Engineer: The target is a DUF4402 domain-containing protein from Vibrio.

Target sequence: MLLKVNFYLGLFLFTHQSCLALTIVPENMGISFPGIYLSGRGQNAISNPAHNQLYVVRFYVEGQPGKKIIVTVPNNQYLNHNKSSRKIKIRRIFYGCGLSKRGRTKINSNGRSKLLCIGAKIRIGAKIPAGNYSGTIPFEVNYR

Starting binder: SEEERKKGEEKLRKEHEKEFEKQQKEVMEENKKIQEKKKGSSGKRFFLPTMSKLYTEEDLKKAA

Predicted complex (target, then binder):
């Protein structure tokens, strides 16, 4: 009787502790858009991992081997001007390298994912003031 | 004129990269704290430093 009760309690606790915490191993943990020169016309700036990996986020995820994961960036993210209330909206997120178009991948048998990449597109209006536009964009990494 | 423009563009690109590197270091320290504090959960939220520096033609001429 007591051994059976202890077994069930132990099994319950074991199942709550089965998932390893997700951690990130960065190679480059930021997105940048170098070389933006204002011309009086609107323009797009794009850092897309399918074309170029120099200015995109590049990282690995460590976690439970064989488990599927998803990486997501929430909508409505902005870069803030350093000297005014002006903002630049992030128009699109690009998931690349080992991430599918929807931000999905897996933890390999060695406990680490393939190289994962995140890029972005911004739109720069014709009349936006010069200066530094920056932000800290949240992203989530979840088991799925 | 084309060569002078390219020299100015390269100088401004290097300045952008240096400033962005400072932001990256700050955000990476925050992400490290997140990894240390949140254990055993099914997921975590981290941060991407993101920067775009917009230059005028005057900025480019001064750099050249």
């Amino acid at each position: 009787m007591l051994l059976k009760v202890n077994f069930y309690l132990g099994l319950f606790l074991f199942t709550h502790q089965s998932c390893l915490a997700l951690t990130i191993v960065p190679e480059n943990m930021g997105i940048s858009f170098p070389g933006i020169y204002l011309s009086g016309r609107g323009q797009n700036a794009i850092s897309n991992p399918a074309h170029n990996q120099l200015y995109v986020v590049r990282f690995y995820v460590e976690g439970q081997p064989g488990k599927k994961i998803i990486v997501t960036v929430p909508n409505n993210q902005y870069l803030n001007h350093n000297k005014s209330s002006r903002k630049i909206k992030i128009r699109r997120i690009f998931y690349g390298c080992g991430l599918s178009k929807r931000g999905r991948t897996k933890i390999n048998s060695n406990g680490r994912s393939k190289l994962l990449c995140i890029g972005a597109k911004i739109r720069i209006g014709a009349k936006i003031p010069a200066g530094n536009y920056s932000g800290t964009i949240p992203f989530e990494v979840n088991y799925r | 004129s084309e060569e002078e423009r390219k020299k100015g563009e390269e100088k401004l690109r290097k300045e952008h990269e240096k400033e962005f590197e400072k932001q990256q270091k700050e955000v990476m320290e925050e992400n490290k704290k997140i990894q240390e504090k949140k254990k055993g959960s099914s997921g975590k939220r981290f941060f991407l430093p993101t920067m775009s520096k917009l230059y005028t033609e005057e900025d480019l001429k001064k750099a050249a």

Analyst: All structures and binding changes here are computational predictions, not experimental observations.

Engineer: What does the first trial, L54Y in the binder, do?

Analyst: The modelled interface deteriorates sharply. This loop leucine nestles among target I36, L38, I124 and Y133. Tyrosine reaches additional residues, but binder H16 loses target S32 and P34, suggesting that the larger ring fits only by disturbing contacts elsewhere.

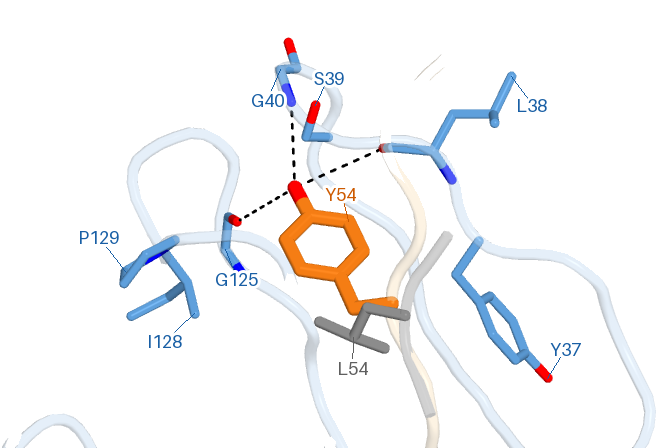
Binder L54Y near target Y37, L38 and I128, with the old side chain gray, the new one orange and target residues blue. Here and below, any dashes link polar atoms that lie close in one sampled model; the text follows the consensus of the predictions, so the two can differ.

Engineer: And V27M, in the binder's first helix?

Analyst: It is expected to reduce affinity. Methionine rests against target T136, which valine only grazes, but binder N31 and Q35 lose their packing with target I24 and T23. The extra length may displace the helix.

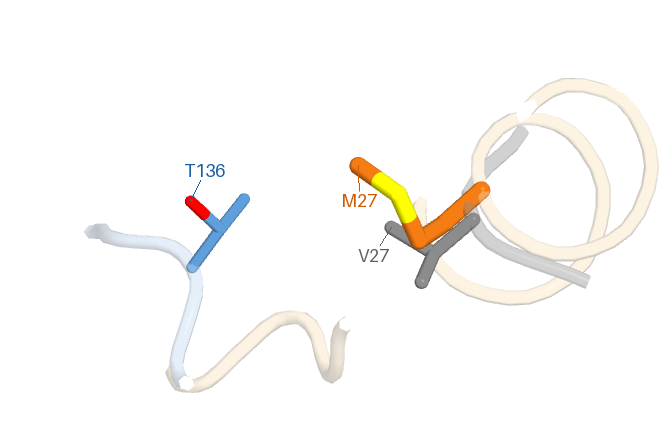
Binder V27M beside target T136.

Engineer: What about L12A, F47G and M51F together?

Analyst: Predicted affinity falls steeply. In the binder's strand, glycine gives up the ring that covers target P138, while F51 keeps its backbone bonds but loses target S134. Helical A12 forfeits only a faint contact with target Y37. The individual costs cannot be separated.

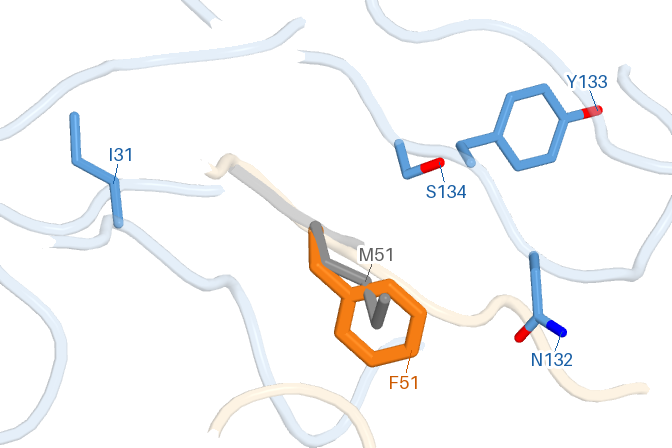
Binder M51F with target I31, N132 and S134.

Engineer: How do E9L and S42F fare?

Analyst: The modelled interface is about as good as before. Binder position 9 loses its hold on target Y37, while loop position 42 keeps its backbone bond to target Y143, which needs no particular side chain. Neither replacement is kept.

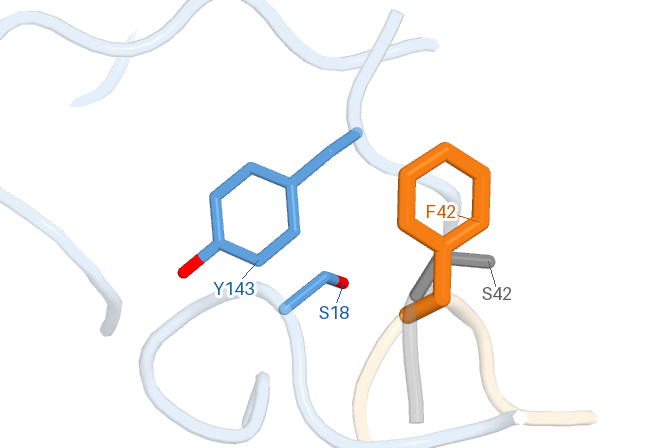
Binder S42F near target S18 and Y143.

Engineer: What happens with K38R, G43D and S52R?

Analyst: They are expected to reduce affinity greatly. Binder positions 38 and 43 lose only marginal contacts. R52 extends beyond serine's partner, target F33, to Y37, I122 and I124. A charge in such nonpolar surroundings may be costly, though this trial does not isolate it.

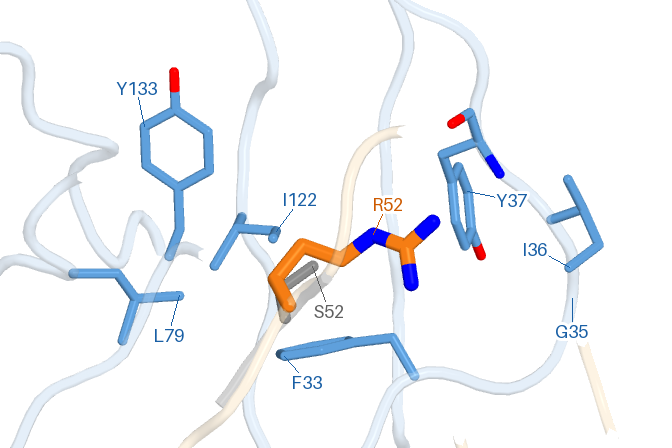
Binder S52R among target F33, Y37 and I122.

Engineer: And L12Y, Q24T and Q35Y, along the first helix?

Analyst: The modelled interface deteriorates severely. Beforehand, binder Q24 hydrogen-bonds to target N28, and binder Q35 to the backbone of target I24. The variant cannot be placed reliably, so its contacts offer no explanation.

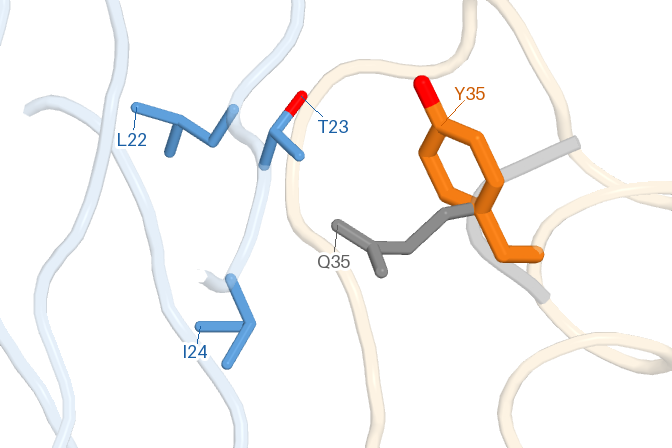
Binder Q35Y with target L22, T23 and I24.

Engineer: What do K44H and M51L do?

Analyst: Expected affinity drops. Both strand positions keep their backbone bonds, but leucine lacks methionine's packing against target N132 and S134. That loss plausibly contributes, although the histidine may too.

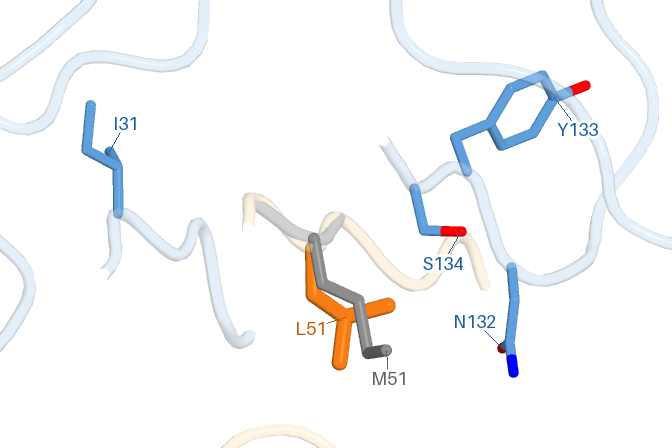
Binder M51L near target N132 and S134.

Engineer: How about L48I with S52T?

Analyst: Predicted affinity hardly moves, and the pair is not retained. Isoleucine preserves leucine's hydrophobic contacts with target V57, I118 and F139. Threonine, small and uncharged like serine, stays against target F33 and paired with target Y133.

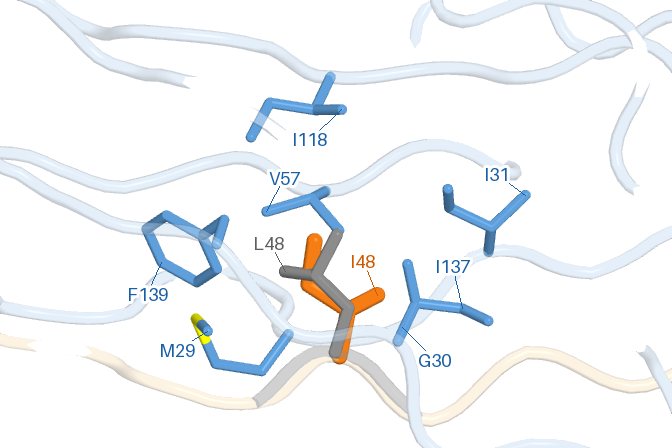
Binder L48I among target V57, I118 and F139.

Engineer: And L12F alone?

Analyst: The modelled interface deteriorates. Leucine brushes target Y37, whereas phenylalanine finds no lasting partner, and binder E9 loses its packing on that tyrosine. The ring seems to add bulk with nothing to rest on.

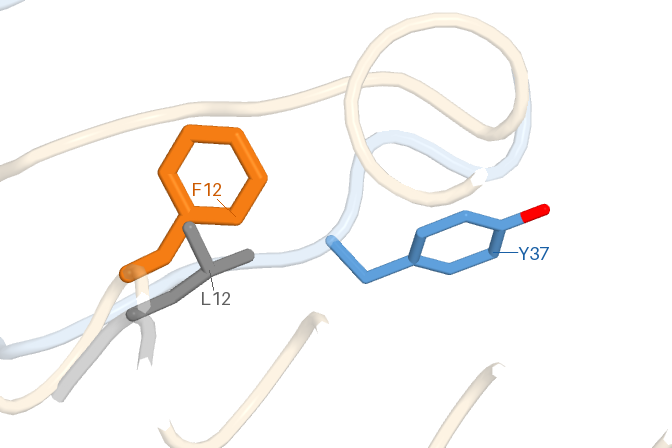
Binder L12F beside target Y37.

Engineer: What does N31G do?

Analyst: A large reduction in affinity is expected. Asparagine's contact with target I24 disappears, and binder Q35, a turn further along, lets go of target T23 and I24. Glycine's flexibility may loosen this end of the helix.

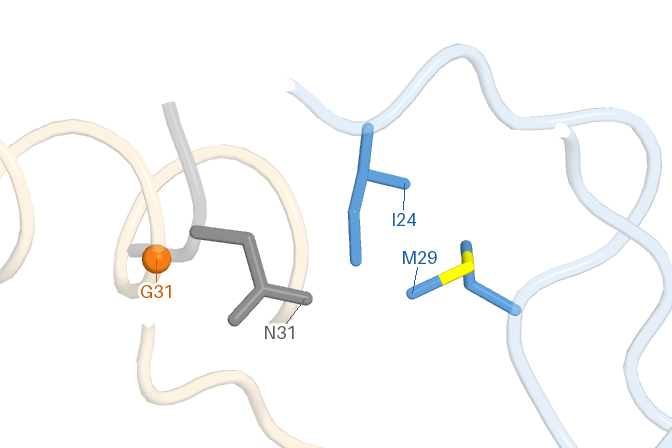
Binder N31G near target I24 and M29.

Engineer: What about M51Y?

Analyst: The modelled interface improves, making this the best design so far. Tyrosine retains the backbone bonds to target I31 and F33. It loses methionine's contact with target S134, but hydrogen-bonds to target N132 as well as lying against it. A ring with a polar tip appears to suit that amide neighbor.

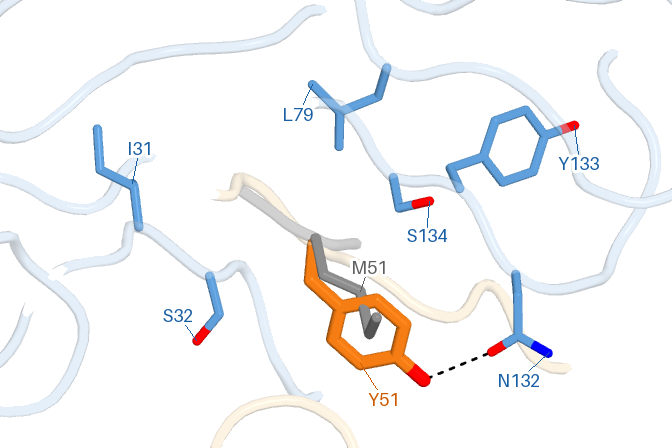
Binder M51Y with target I31, S32 and N132.

Engineer: From there, what do F20N, Y51N and L54Y do?

Analyst: They are expected to reduce affinity sharply. They remove the binder rings lying against target G30 to S32 and N132, and repeat the L54Y replacement that fares poorly alone. No dependable bound arrangement emerges, so the new contacts are unknown.

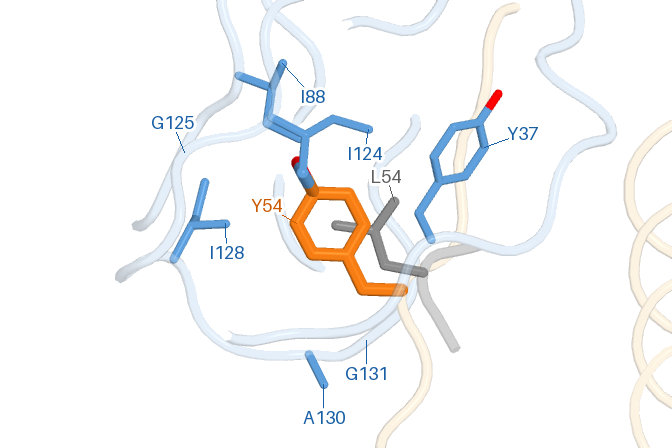
Binder L54Y near target Y37, I88 and I124.

Engineer: And M28H, K44A and Y55L?

Analyst: Together they are expected to enhance affinity, and all join Y51 in the best design so far. Alanine adds packing against target L22 and I24, which may suit it better than charged lysine. Binder L55 preserves the backbone bonds to target I36 and L38, while binder H28 loses methionine's contacts with target P26 and M29. No single replacement can take the credit.

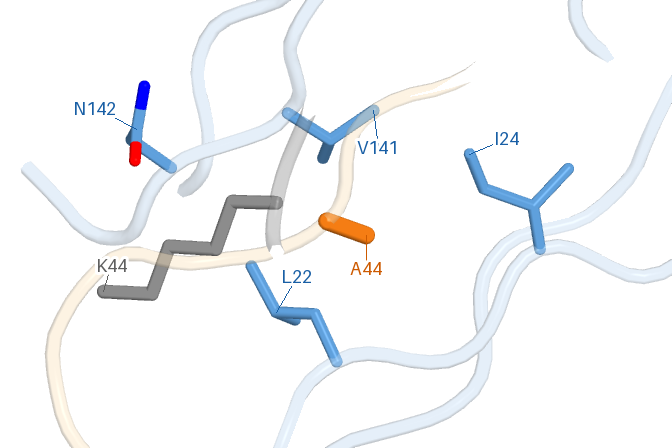
Binder K44A with target L22, I24 and V141.

Engineer: How does H16M fare on that design?

Analyst: The modelled interface deteriorates markedly. The helical histidine hydrogen-bonds to target S32 and lies against S32, F33 and P34; methionine keeps only P34. This spot probably rewards a ring that can also hydrogen-bond.

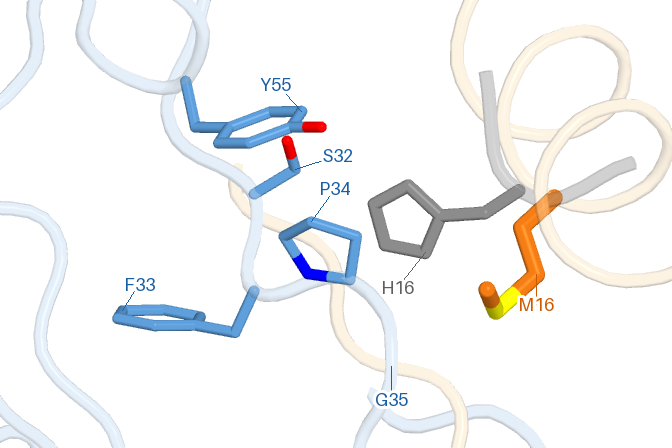
Binder H16M beside target S32, F33 and P34.

Engineer: What about L12N?

Analyst: Expected affinity is essentially unchanged, so leucine stays. In this background leucine leans on target Y37, and asparagine hydrogen-bonds to it instead, apparently an even trade.

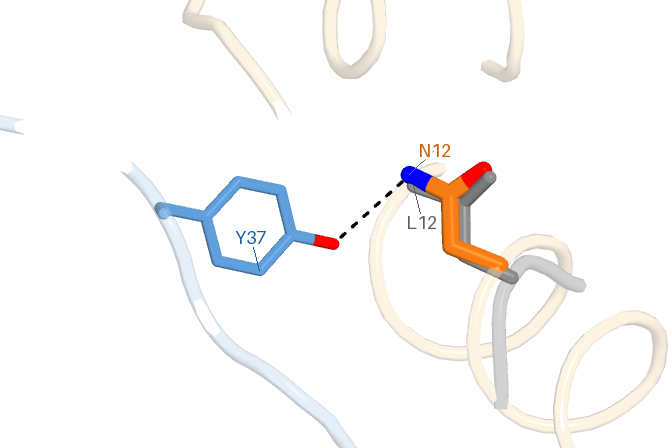
Binder L12N next to target Y37.

Engineer: And V27D with F46I?

Analyst: That pair is predicted to reduce affinity. Aspartate, like valine, only skims target T136. In the strand, isoleucine keeps target I24 and the backbone pairing but loses packing with target M29 and F139. Its branching near the backbone may limit its reach, though aspartate could also unsettle the helix.

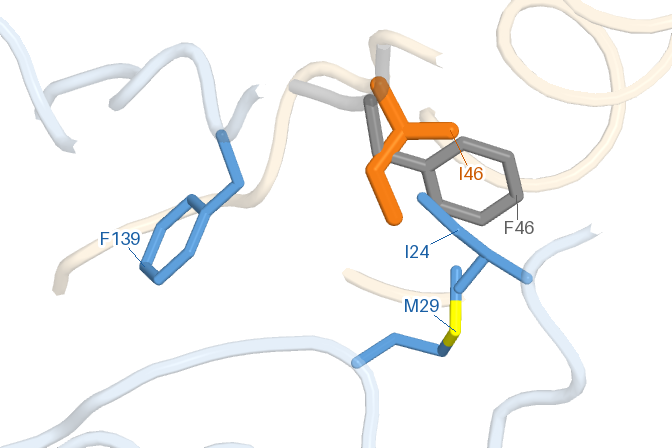
Binder F46I with target I24, M29 and F139.

Engineer: What comes of Q35I, Y51Q and S52E?

Analyst: The modelled interface deteriorates greatly. Isoleucine cannot make glutamine's side-chain hydrogen bond to target I24. Binder Q51 loses the bond to target N132 and the backbone pairing with target I31 and F33, while binder E52 brings a charge against target I122. Any of these could contribute.

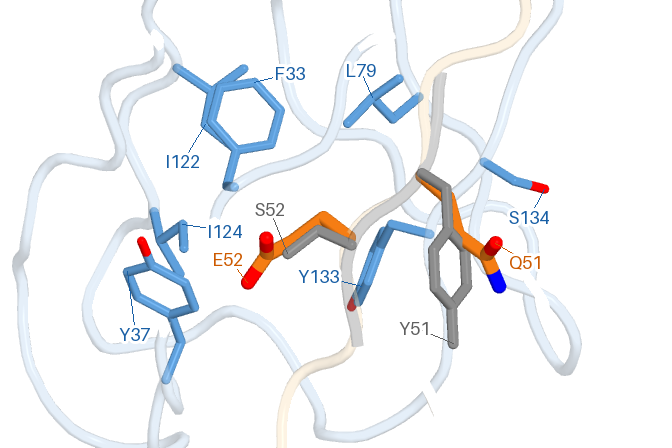
Binder S52E and Y51Q near target F33, I122 and S134.

Engineer: How about F46L and P49L?

Analyst: The modelled interface improves, and both enter the best design so far. Binder L46 loses target M29 but, unlike isoleucine, keeps packing on both I24 and F139. Binder L49 adds a backbone bond to target M29 alongside that to I31. Proline has no backbone NH to donate, so replacing it plausibly completes the strand pairing, though neither replacement is tested alone.

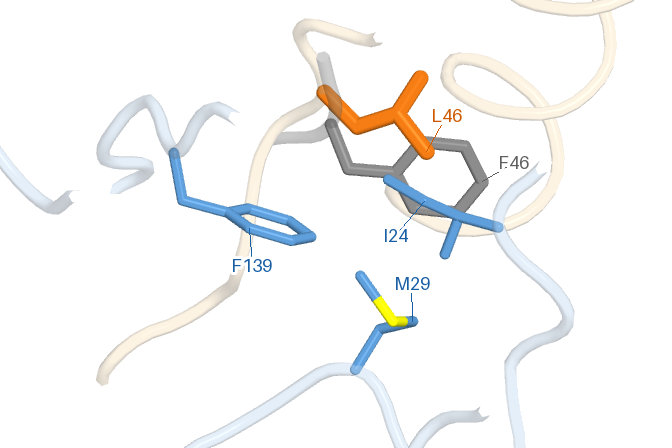
Binder F46L with target I24, M29 and F139.

Engineer: And H16F, Y51M and L54F?

Analyst: These are expected to reduce affinity substantially. Binder positions 16 and 51 lose their hydrogen bonds to target S32 and N132, respectively. F54 keeps leucine's partners and adds target I122 and I128, but wider contact does not rescue the combination. This agrees with the single replacements at all three positions.

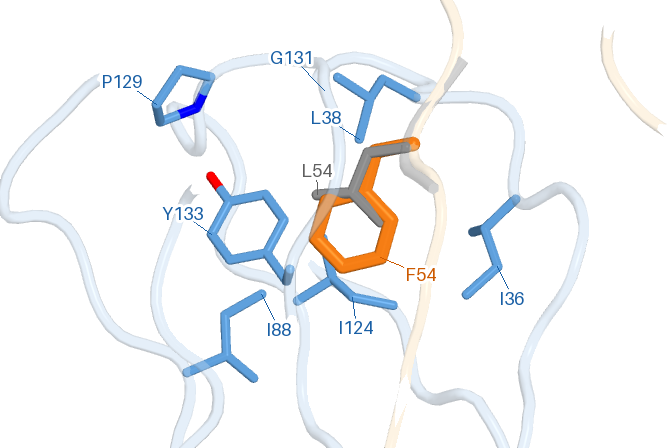
Binder L54F among target I36, L38, I124 and Y133.

Engineer: Which design is best overall?

Analyst: The one carrying M28H, K44A, F46L, P49L, M51Y and Y55L. Its interface is confidently predicted and ranks far above the starting one.

Its sequence: SEEERKKGEEKLRKEHEKEFEKQQKEVHEENKKIQEKKKGSSGARLFLLTYSKLLTEEDLKKAA

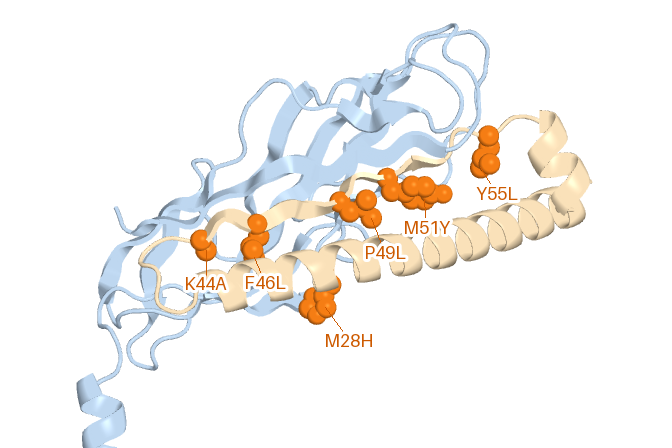
The whole final complex, with the target pale blue, the binder pale orange and side chains that differ from the start as orange spheres.

Engineer: What does this target want from a binder?

Analyst: The predictions favor a binder strand, positions 44 to 53, whose backbone pairs with target M29 to F33 on one side and Y133 to V141 on the other. They favor hydrophobic side chains at binder 46 and 48, facing target I24, V57 and F139, and tyrosine at binder 51 to hydrogen-bond with target N132. In the following loop, leucine at 54 appears better sized for the target's hydrophobic pocket than an aromatic ring. Alanine at 44, leucines at 46 and 49, phenylalanine at 47 and a small neutral residue at 52 are supported only by combined replacements.

On the binder's helix, the predictions favor histidine at 16 against target S32 and P34, and asparagine over glycine at 31. Binder F20 supplies further packing, and Q24 and Q35 supply hydrogen bonds. Single replacements argue against phenylalanine at 12, methionine at 16 or 27, and tyrosine at 54; combinations also suggest avoiding charge at 52. Extra contacts from a larger side chain are no guarantee of better predicted affinity, especially when established ones are lost elsewhere.